Researcher: The nanobody covers a patch of helices and loops, mixing nonpolar and charged side chains, on a thioredoxin-like fold domain-containing protein from Alphaproteobacteria.

The target: MTKTDITYKSITTSISRRHFSSGLFGAAITVASPFVASMQALAADDDIIAHISAPRIMGNAKAPIKVVEYFSMTCGHCANFHNVTFPKVKSDMIERGLIQFEMRPFPLDGLALRGHALARSLPATRYFPMVKALMSQHKQWVRAEDPLAALMKIARLAGISGAEFNKIMSNRALLEKLVEMRQAALDDWNVSSTPSFVINDDKLLSGNMNYETFAEEINAYGA

The starting binder: ELQLVESGGGLVQAGGSLTVSCAASGFTFYIDLMGWSRQAPGKERELVAAIDFLGNIHYADTVKGRFTISRDNAKNTLYLQMNSLKPEDTAMYYCAARDLFGLRTGEYPPDYWGQGTQVTVSG

Modelled complex:
């Protein structure tokens, strides 16, 4: 048995499955019609979806090796990688032009889904700093009595209002896109644990690793 | 919307075996956890077995060693193989699913239920 008892408890925090956004969003056109308003709604959702799904990449596009990390914001092994291994990967490999590094969401649970939603909803330049903040404070928010409130506190310290936080957390289309990105990892690579790394769209590495092991895998692969 | 349809229930003699299945349709990639629950007449519904999207499995103590849950992701179908059946296993068997939009893992109540399939164990 891989888990302790699964029990139904009175502890519930639910997100309504009926809150799908389904309108049309468009440019700010002054033609007053229901179709224009619907097009504007879809365009705004499409803009948010495009922003959420855009690749979050560090490093030179011409780097000889491309690494994609699939990770869950609530995964302890992911936090360890980001806090212990990743800083040296960044300084010694990414910044030296040896690898290009992309981070992709693989939320293992609904709280992780919200962590990814927060980080990817920010302007792209603030994505990596927010991931760093969430991972450096991992146990403060993941293990909190009220994890969503703890996540909001971190967001507010980073300049995100409570109203904006609540808007992100209630945006069903945004959350659905992140789940679709997880599904793509399952479909493309059969990712089954986090963190996982795909090198040059060819080789899957599973599990947390120290810098020396990570560097050996990359060096053996490319050069 | 996600729909769950059970099949394969029926009458079986004690000591026998039966497989029930649950076909899922709709947006199945949102599913975090699928499982089987059962409700005997006059009793509360109880969890029988659950499997998450990574394949981690839990069984109720009353069925452990006799029942096997499995999943075919290509067909979006959940199975429960029931062996060594006892009269006490007589119940309506419900397929259930939890989507990823909840805030807790492993302990969240299901969000979706099928209509159930009857399993009756005689003798």
């Amino acid at each position: 048995m891989t888990k302790t008892d699964i029990t139904y408890k009175s502890i519930t925090t639910s997100i309504s499955r009926r809150h799908f956004s389904s309108g049309l969003f468009g440019a700010a056109i002054t033609v007053a019609s229901p179709f224009v308003a619907s097009m504007q709604a879809l365009a705004a959702d499409d803009d948010i979806i495009a922003h959420i799904s855009a690749p979050r990449i560090m490093g030179n596009a011409k780097a000889p090796i491309k690494v994609v990390e699939y990770f869950s914001m609530t995964c302890g092994h992911c936090a360890n990688f980001h806090n212990v291994t990743f800083p040296k990967v960044k300084s010694d490999m990414i910044e030296r032009g040896l690898i290009q590094f992309e981070m992709r969401p693989f939320p293992l649970d609904g709280l992780a889904l919200r962590g990814h939603a927060l980080a990817r909803s920010l302007p792209a330049t603030r994505y990596f700093p927010m991931v760093k903040a969430l991972m450096s404070q991992h146990k403060q928010w993941v293990r909190a009595e009220d994890p969503l409130a703890a996540l909001m506190k971190i967001a507010r310290l980073a300049g995100i209002s409570g109203a904006e936080f609540n808007k992100i957390m209630s945006n069903r289309a945004l959350l659905e896109k992140l789940v679709e990105m997880r599904q793509a990892a399952l479909d493309d690579w059969n990712v089954s644990s986090t963190p996982s790394f795909v090198i040059n769209d060819d080789k899957l590495l599973s599990g947390n690793m120290n810098y020396e092991t990570f560097a050996e895998e990359i060096n053996a692969y490319g050069a | 919307e996600l729909q769950l349809v059970e099949s394969g229930g029926g009458l079986v003699q004690a000591g026998g075996s039966l497989t029930v299945s649950c076909a899922a349709s709709g947006f199945t990639f949102y599913i975090d956890l699928m499982g089987w629950s059962r409700q005997a007449p006059g009793k509360e519904r109880e969890l029988v077995a659950a499997i998450d999207f990574l394949g981690n499995i839990h069984y109720a103590d009353t069925v452990k060693g006799r029942f096997t849950i499995s999943r075919d992701n290509a067909k979006n179908t959940l199975y429960l193989q029931m062996n060594s059946l006892k009269p006490e296993d007589t119940a309506m068997y419900y397929c259930a699913a939890r989507d990823l939009f909840g805030l807790r893992t492993g302990e969240y109540p299901p969000d979706y239920w099928g209509q159930g399939t009857q399993v009756t164990v005689s003798g």

Modeller: All structures and outcomes here are computed predictions, plausible but untested by experiment. Numbering runs sequentially along each chain, without an antibody scheme.

Researcher: Binder Leu100, in CDR3, rests against target Asp109, Leu113, Val179 and Arg182. Which binds more tightly, the L100N variant or the starting design?

Modeller: The starting design is predicted to, so it remains the running best. The variant has no reliable pose. A polar amide probably suits target Leu113 and Val179 poorly.

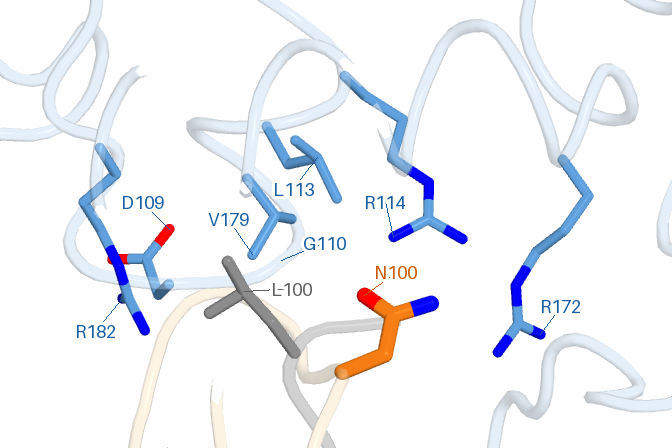
L100N overlaid on the earlier pose, with the old side chain gray, the new one orange, and target residues, including Asp109, Leu113 and Val179, blue. Only one of the repeated predictions is pictured each time, with dashes for its possible hydrogen bonds; only those that persist from model to model count as bonds in the text.

Researcher: Binder Phe29, in CDR1, lies against target Val179, Glu180 and Gln183. If the running best acquires F29K, which way does binding move?

Modeller: Sharply upward, by prediction, and this becomes the running best. The binder repositions, yet Lys29 has no stable partner, so its contacts do not explain the gain. A positive charge may suit the area around target Glu180 better than an aromatic ring.

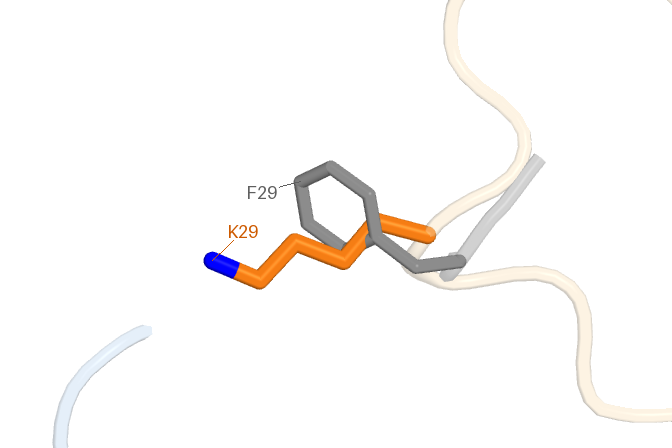
F29K, with the old binder overlaid on the new pose and no target residue near enough to draw.

Researcher: Binder Leu100 now touches target Asp109 and Val179, with a backbone hydrogen bond to Arg114. Is it true, as my colleague thinks, that L100V binds more poorly?

Modeller: No, it is predicted to bind more strongly and is carried forward. In a shifted pose, Val100 still touches target Asp109 and Val179, and its backbone hydrogen-bonds to that of target Gly110. Binder Lys29 gains a salt bridge to target Glu180. Valine, shorter but still nonpolar, may let the backbones approach.

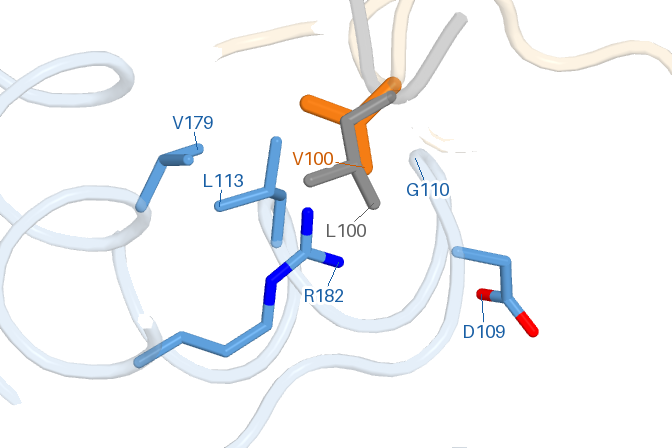
L100V with target Asp109, Gly110, Leu113, Val179 and Arg182.

Researcher: Binder Asp32, in CDR1, grazes target Leu108 and Arg182. Would D32G strengthen binding?

Modeller: No, modelled binding weakens, so Asp32 stays. The pose moves and Gly32 makes no lasting contact. Glycine's flexibility may loosen the loop.

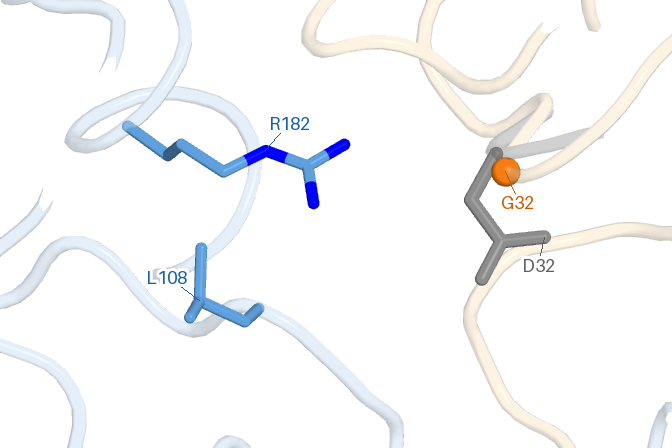
D32G with target Leu108 and Arg182.

Researcher: Binder Asn56, in CDR2, touches target Thr4. Which binds more tightly, N56H or the running best?

Modeller: Neither; they look equivalent in the predictions, so Asn56 stays. The binder shifts and His56 finds no consistent partner, suggesting the old contact contributes little.

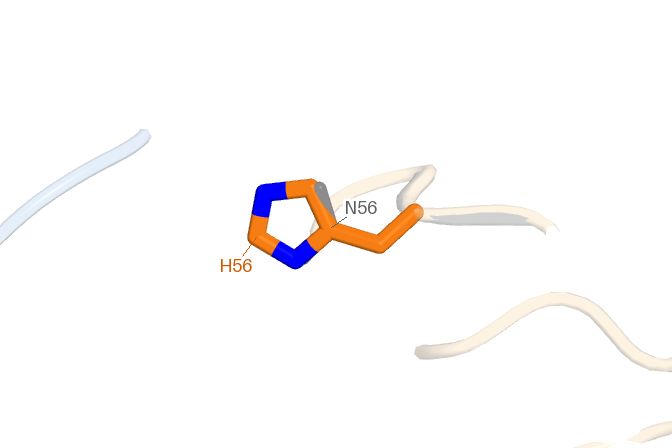
N56H, with the old binder overlaid on the new pose and no target residue within drawing range.

Researcher: Binder Asp99 and Pro110, in CDR3, have no persistent target contacts. With D99F and P110K together, where does binding go?

Modeller: Far downward, the predictions say, and both are dropped. No dependable pose emerges. These residues may shape CDR3, since proline restricts the backbone and aspartate can form internal hydrogen bonds, but neither mutation can be blamed individually.

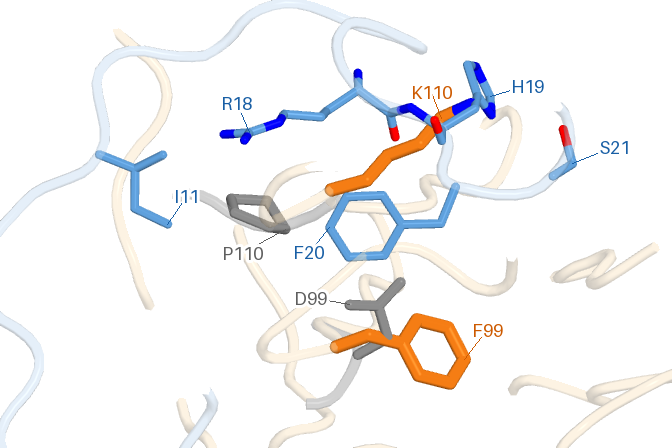
D99F and P110K overlaid on the earlier pose, with target Ile11, Arg18, His19, Phe20 and Ser21.

Researcher: Binder Pro109, also in CDR3, lacks a stable contact too. Is my colleague right that P109V weakens binding?

Modeller: No, predicted binding is comparable, and Pro109 stays. Val109 remains unengaged, while a shift brings binder Thr105 against target Asp109. This proline's rigidity seems dispensable.

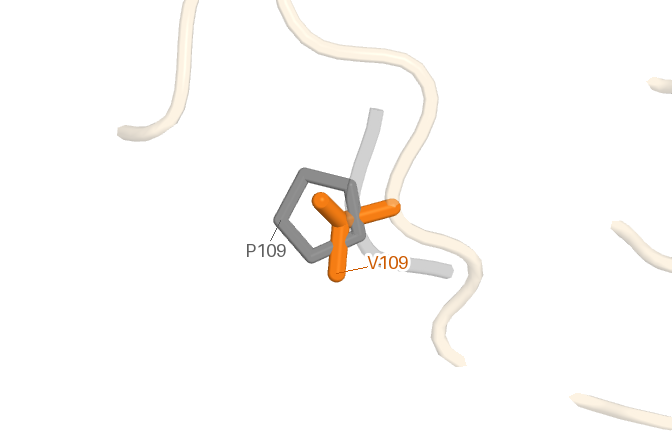
P109V, with no target residue close enough to show.

Researcher: Back at binder Asn56, beside target Thr4, would N56D make binding stronger?

Modeller: No, it is expected to stay about the same, and the mutation is left out. The pose changes and Asp56 holds no contact, so its charge apparently adds nothing.

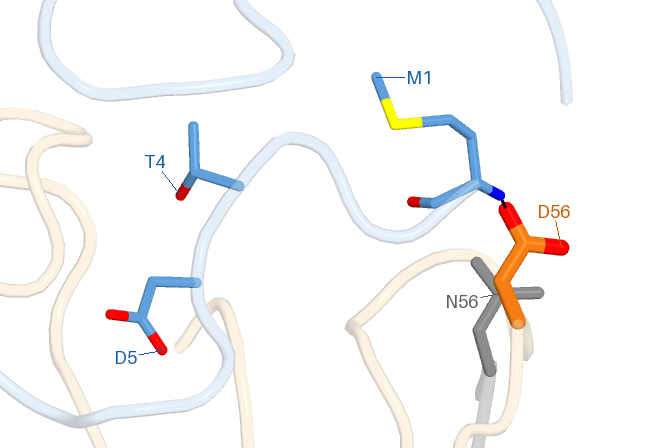
N56D with target Met1, Thr4 and Asp5.

Researcher: Binder Tyr108, in CDR3, just brushes target Ile11. Compare Y108T with the running best: which holds tighter?

Modeller: Neither, as modelled, so Tyr108 remains. The binder moves and Thr108 has no regular contact. The large ring seems to supply little.

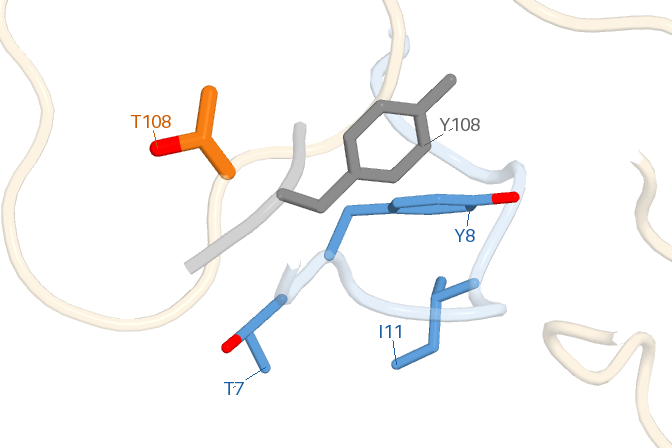
Y108T with target Thr7, Tyr8 and Ile11.

Researcher: Suppose that tyrosine near target Ile11 loses only its hydroxyl, through Y108F. Which way does binding move?

Modeller: Probably nowhere; the prediction is flat and the running best stands. Phe108 has no lasting contact in the altered pose, which again suggests a peripheral position.

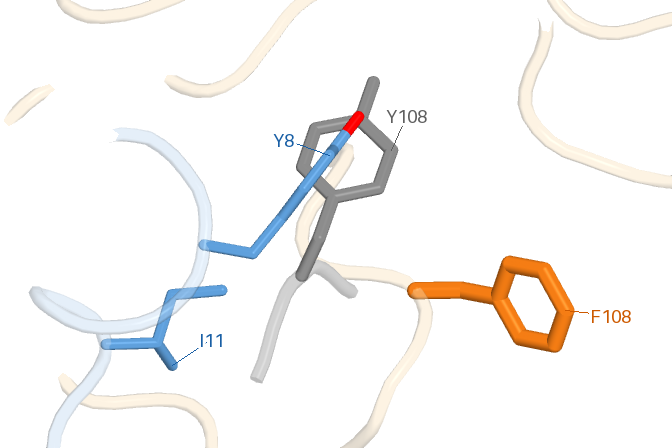
Y108F with target Tyr8 and Ile11.

Researcher: Binder Ala50, in CDR2, has no stable contact. Binder Phe101, in CDR3, nestles against target Leu113, Arg172, Leu175 and Glu176, with a backbone hydrogen bond to Arg114. My colleague thinks A50I with F101A binds more poorly. Is that so?

Modeller: Yes, predicted binding is far weaker, and neither is kept. The variant cannot be placed reliably. Losing the ring's packing is a plausible cause, though the bulkier Ile50 could also disturb the binder.

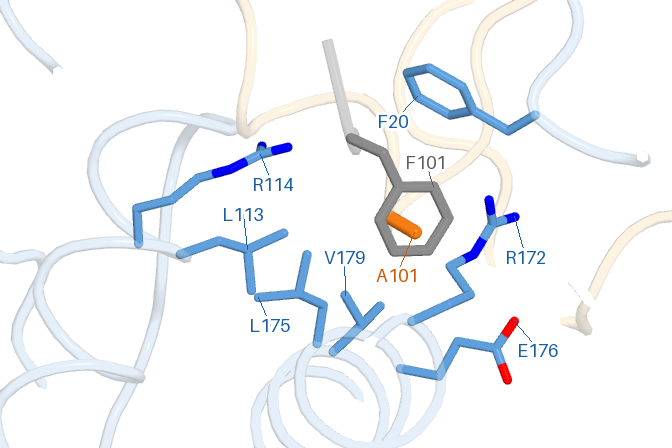
F101A overlaid on the earlier pose, with target residues including Leu113, Arg114, Arg172, Leu175 and Glu176.

Researcher: Binder His58, in CDR2, leans on target Tyr8. Would H58M strengthen binding?

Modeller: No, computed binding is about the same, so His58 stays. The pose adjusts and Met58 loses that contact, which presumably matters little.

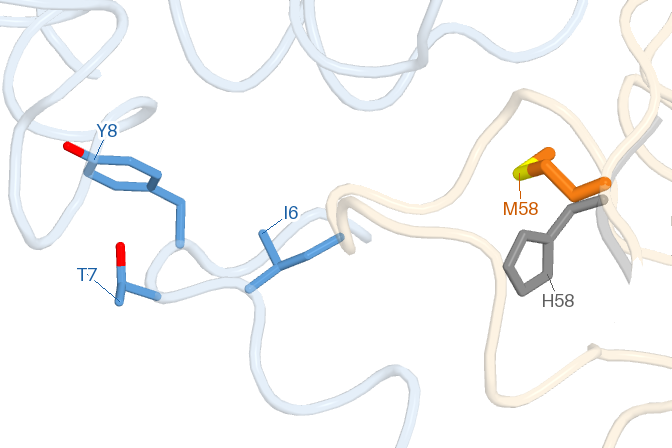
H58M with target Ile6, Thr7 and Tyr8.

Researcher: Binder Tyr30, in CDR1, lies against target Glu176 and Val179 and hydrogen-bonds to Glu180. Which binds more tightly, Y30K or the running best?

Modeller: They are predicted to be equivalent, so Tyr30 stays. Lys30 only skims target Val179 and Arg182. As the pose moves, binder Phe27 meets target Glu176, Val179 and Glu180, but binder Lys29 loses its salt bridge and binder Val100 leaves target Val179. Gains and losses may cancel.

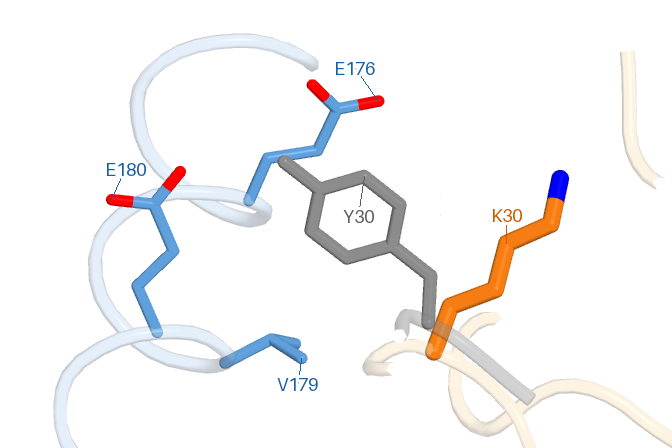
Y30K with target Glu176, Val179 and Glu180.

Researcher: If N56R replaces the binder asparagine touching target Thr4, where does binding go?

Modeller: Probably nowhere, by prediction, and the running best is unchanged. Arg56 finds no steady partner in the shifted pose. This position appears indifferent to either charge.

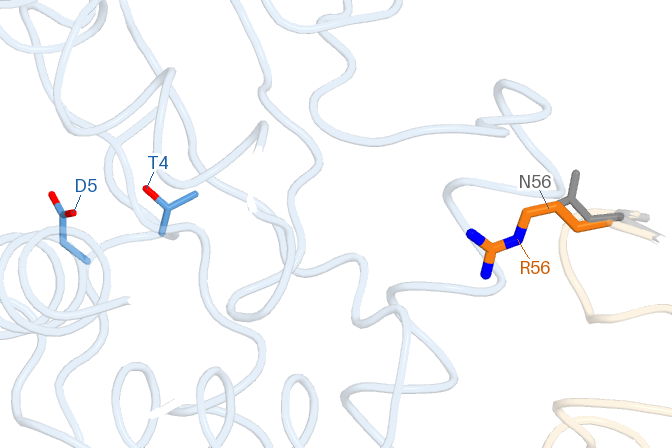
N56R with target Thr4 and Asp5.

Researcher: Binder Tyr30 contacts target Glu176, Val179 and Glu180, while binder Asp32 grazes target Leu108 and Arg182. Is my colleague right that Y30R with D32I binds more poorly?

Modeller: No, it is predicted to bind more strongly, and both are kept. Arg30 forms a salt bridge with target Glu176 and touches Val179, though it sits near the target's likewise positive Arg172. Ile32 lightly brushes target Leu108, Asp109 and Arg182.

In the new pose, binder Lys29 trades its salt bridge for a backbone hydrogen bond to target Arg182 and contact with Gln183, while binder Val100 leaves target Val179. Arginine's pairing may help, as may isoleucine's nonpolar bulk, but their contributions cannot be separated.

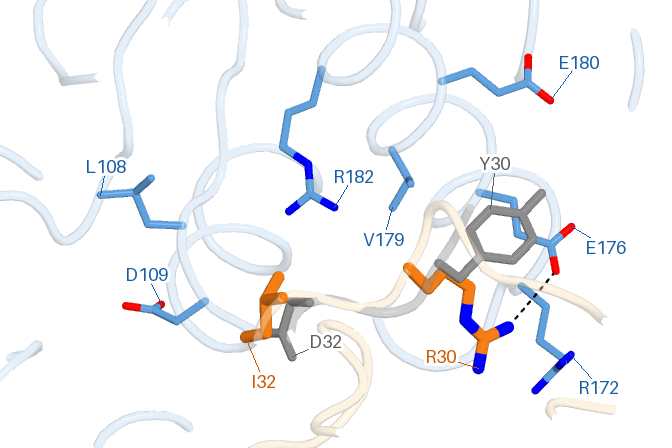
Y30R and D32I with target residues including Leu108, Arg172, Glu176, Val179 and Arg182.

Researcher: Which design ranks highest overall?

Modeller: The one carrying F29K, Y30R, D32I and L100V. It is predicted to bind far better than the start, with a confidently modelled interface.

Its sequence: ELQLVESGGGLVQAGGSLTVSCAASGFTKRIILMGWSRQAPGKERELVAAIDFLGNIHYADTVKGRFTISRDNAKNTLYLQMNSLKPEDTAMYYCAARDVFGLRTGEYPPDYWGQGTQVTVSG

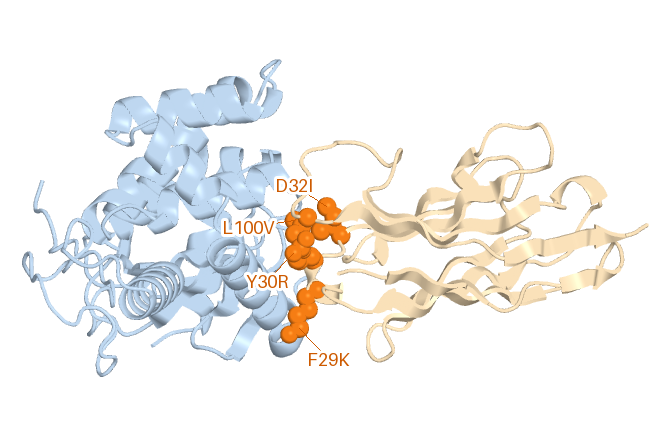
The whole final complex, with the target pale blue, the binder pale orange and side chains that differ from the start as orange spheres.

Researcher: What does this target want from a binder?

Modeller: The predictions favor nonpolar contacts from CDR2 and CDR3, with positive side chains in CDR1. At binder position 100, compact valine beats leucine, and polar asparagine fares worse than leucine. Binder Phe101 supplies an aromatic ring against target Leu113 and Leu175. Binder Phe53 and Leu54 cover target Phe106, and binder Leu103 meets target Gly110 and Arg114, though no variant tests those three.

In CDR1, lysine is strongly favored over phenylalanine at 29, and Arg30 with Ile32 is favored as a pair. Lysine at 30 brings no gain, so charge alone seems insufficient there. Binder positions 56, 58, 108 and 109 tolerate the mutations tried without benefit. The predictions argue against Asn100 or Gly32 in the binder, and especially against D99F with P110K or A50I with F101A.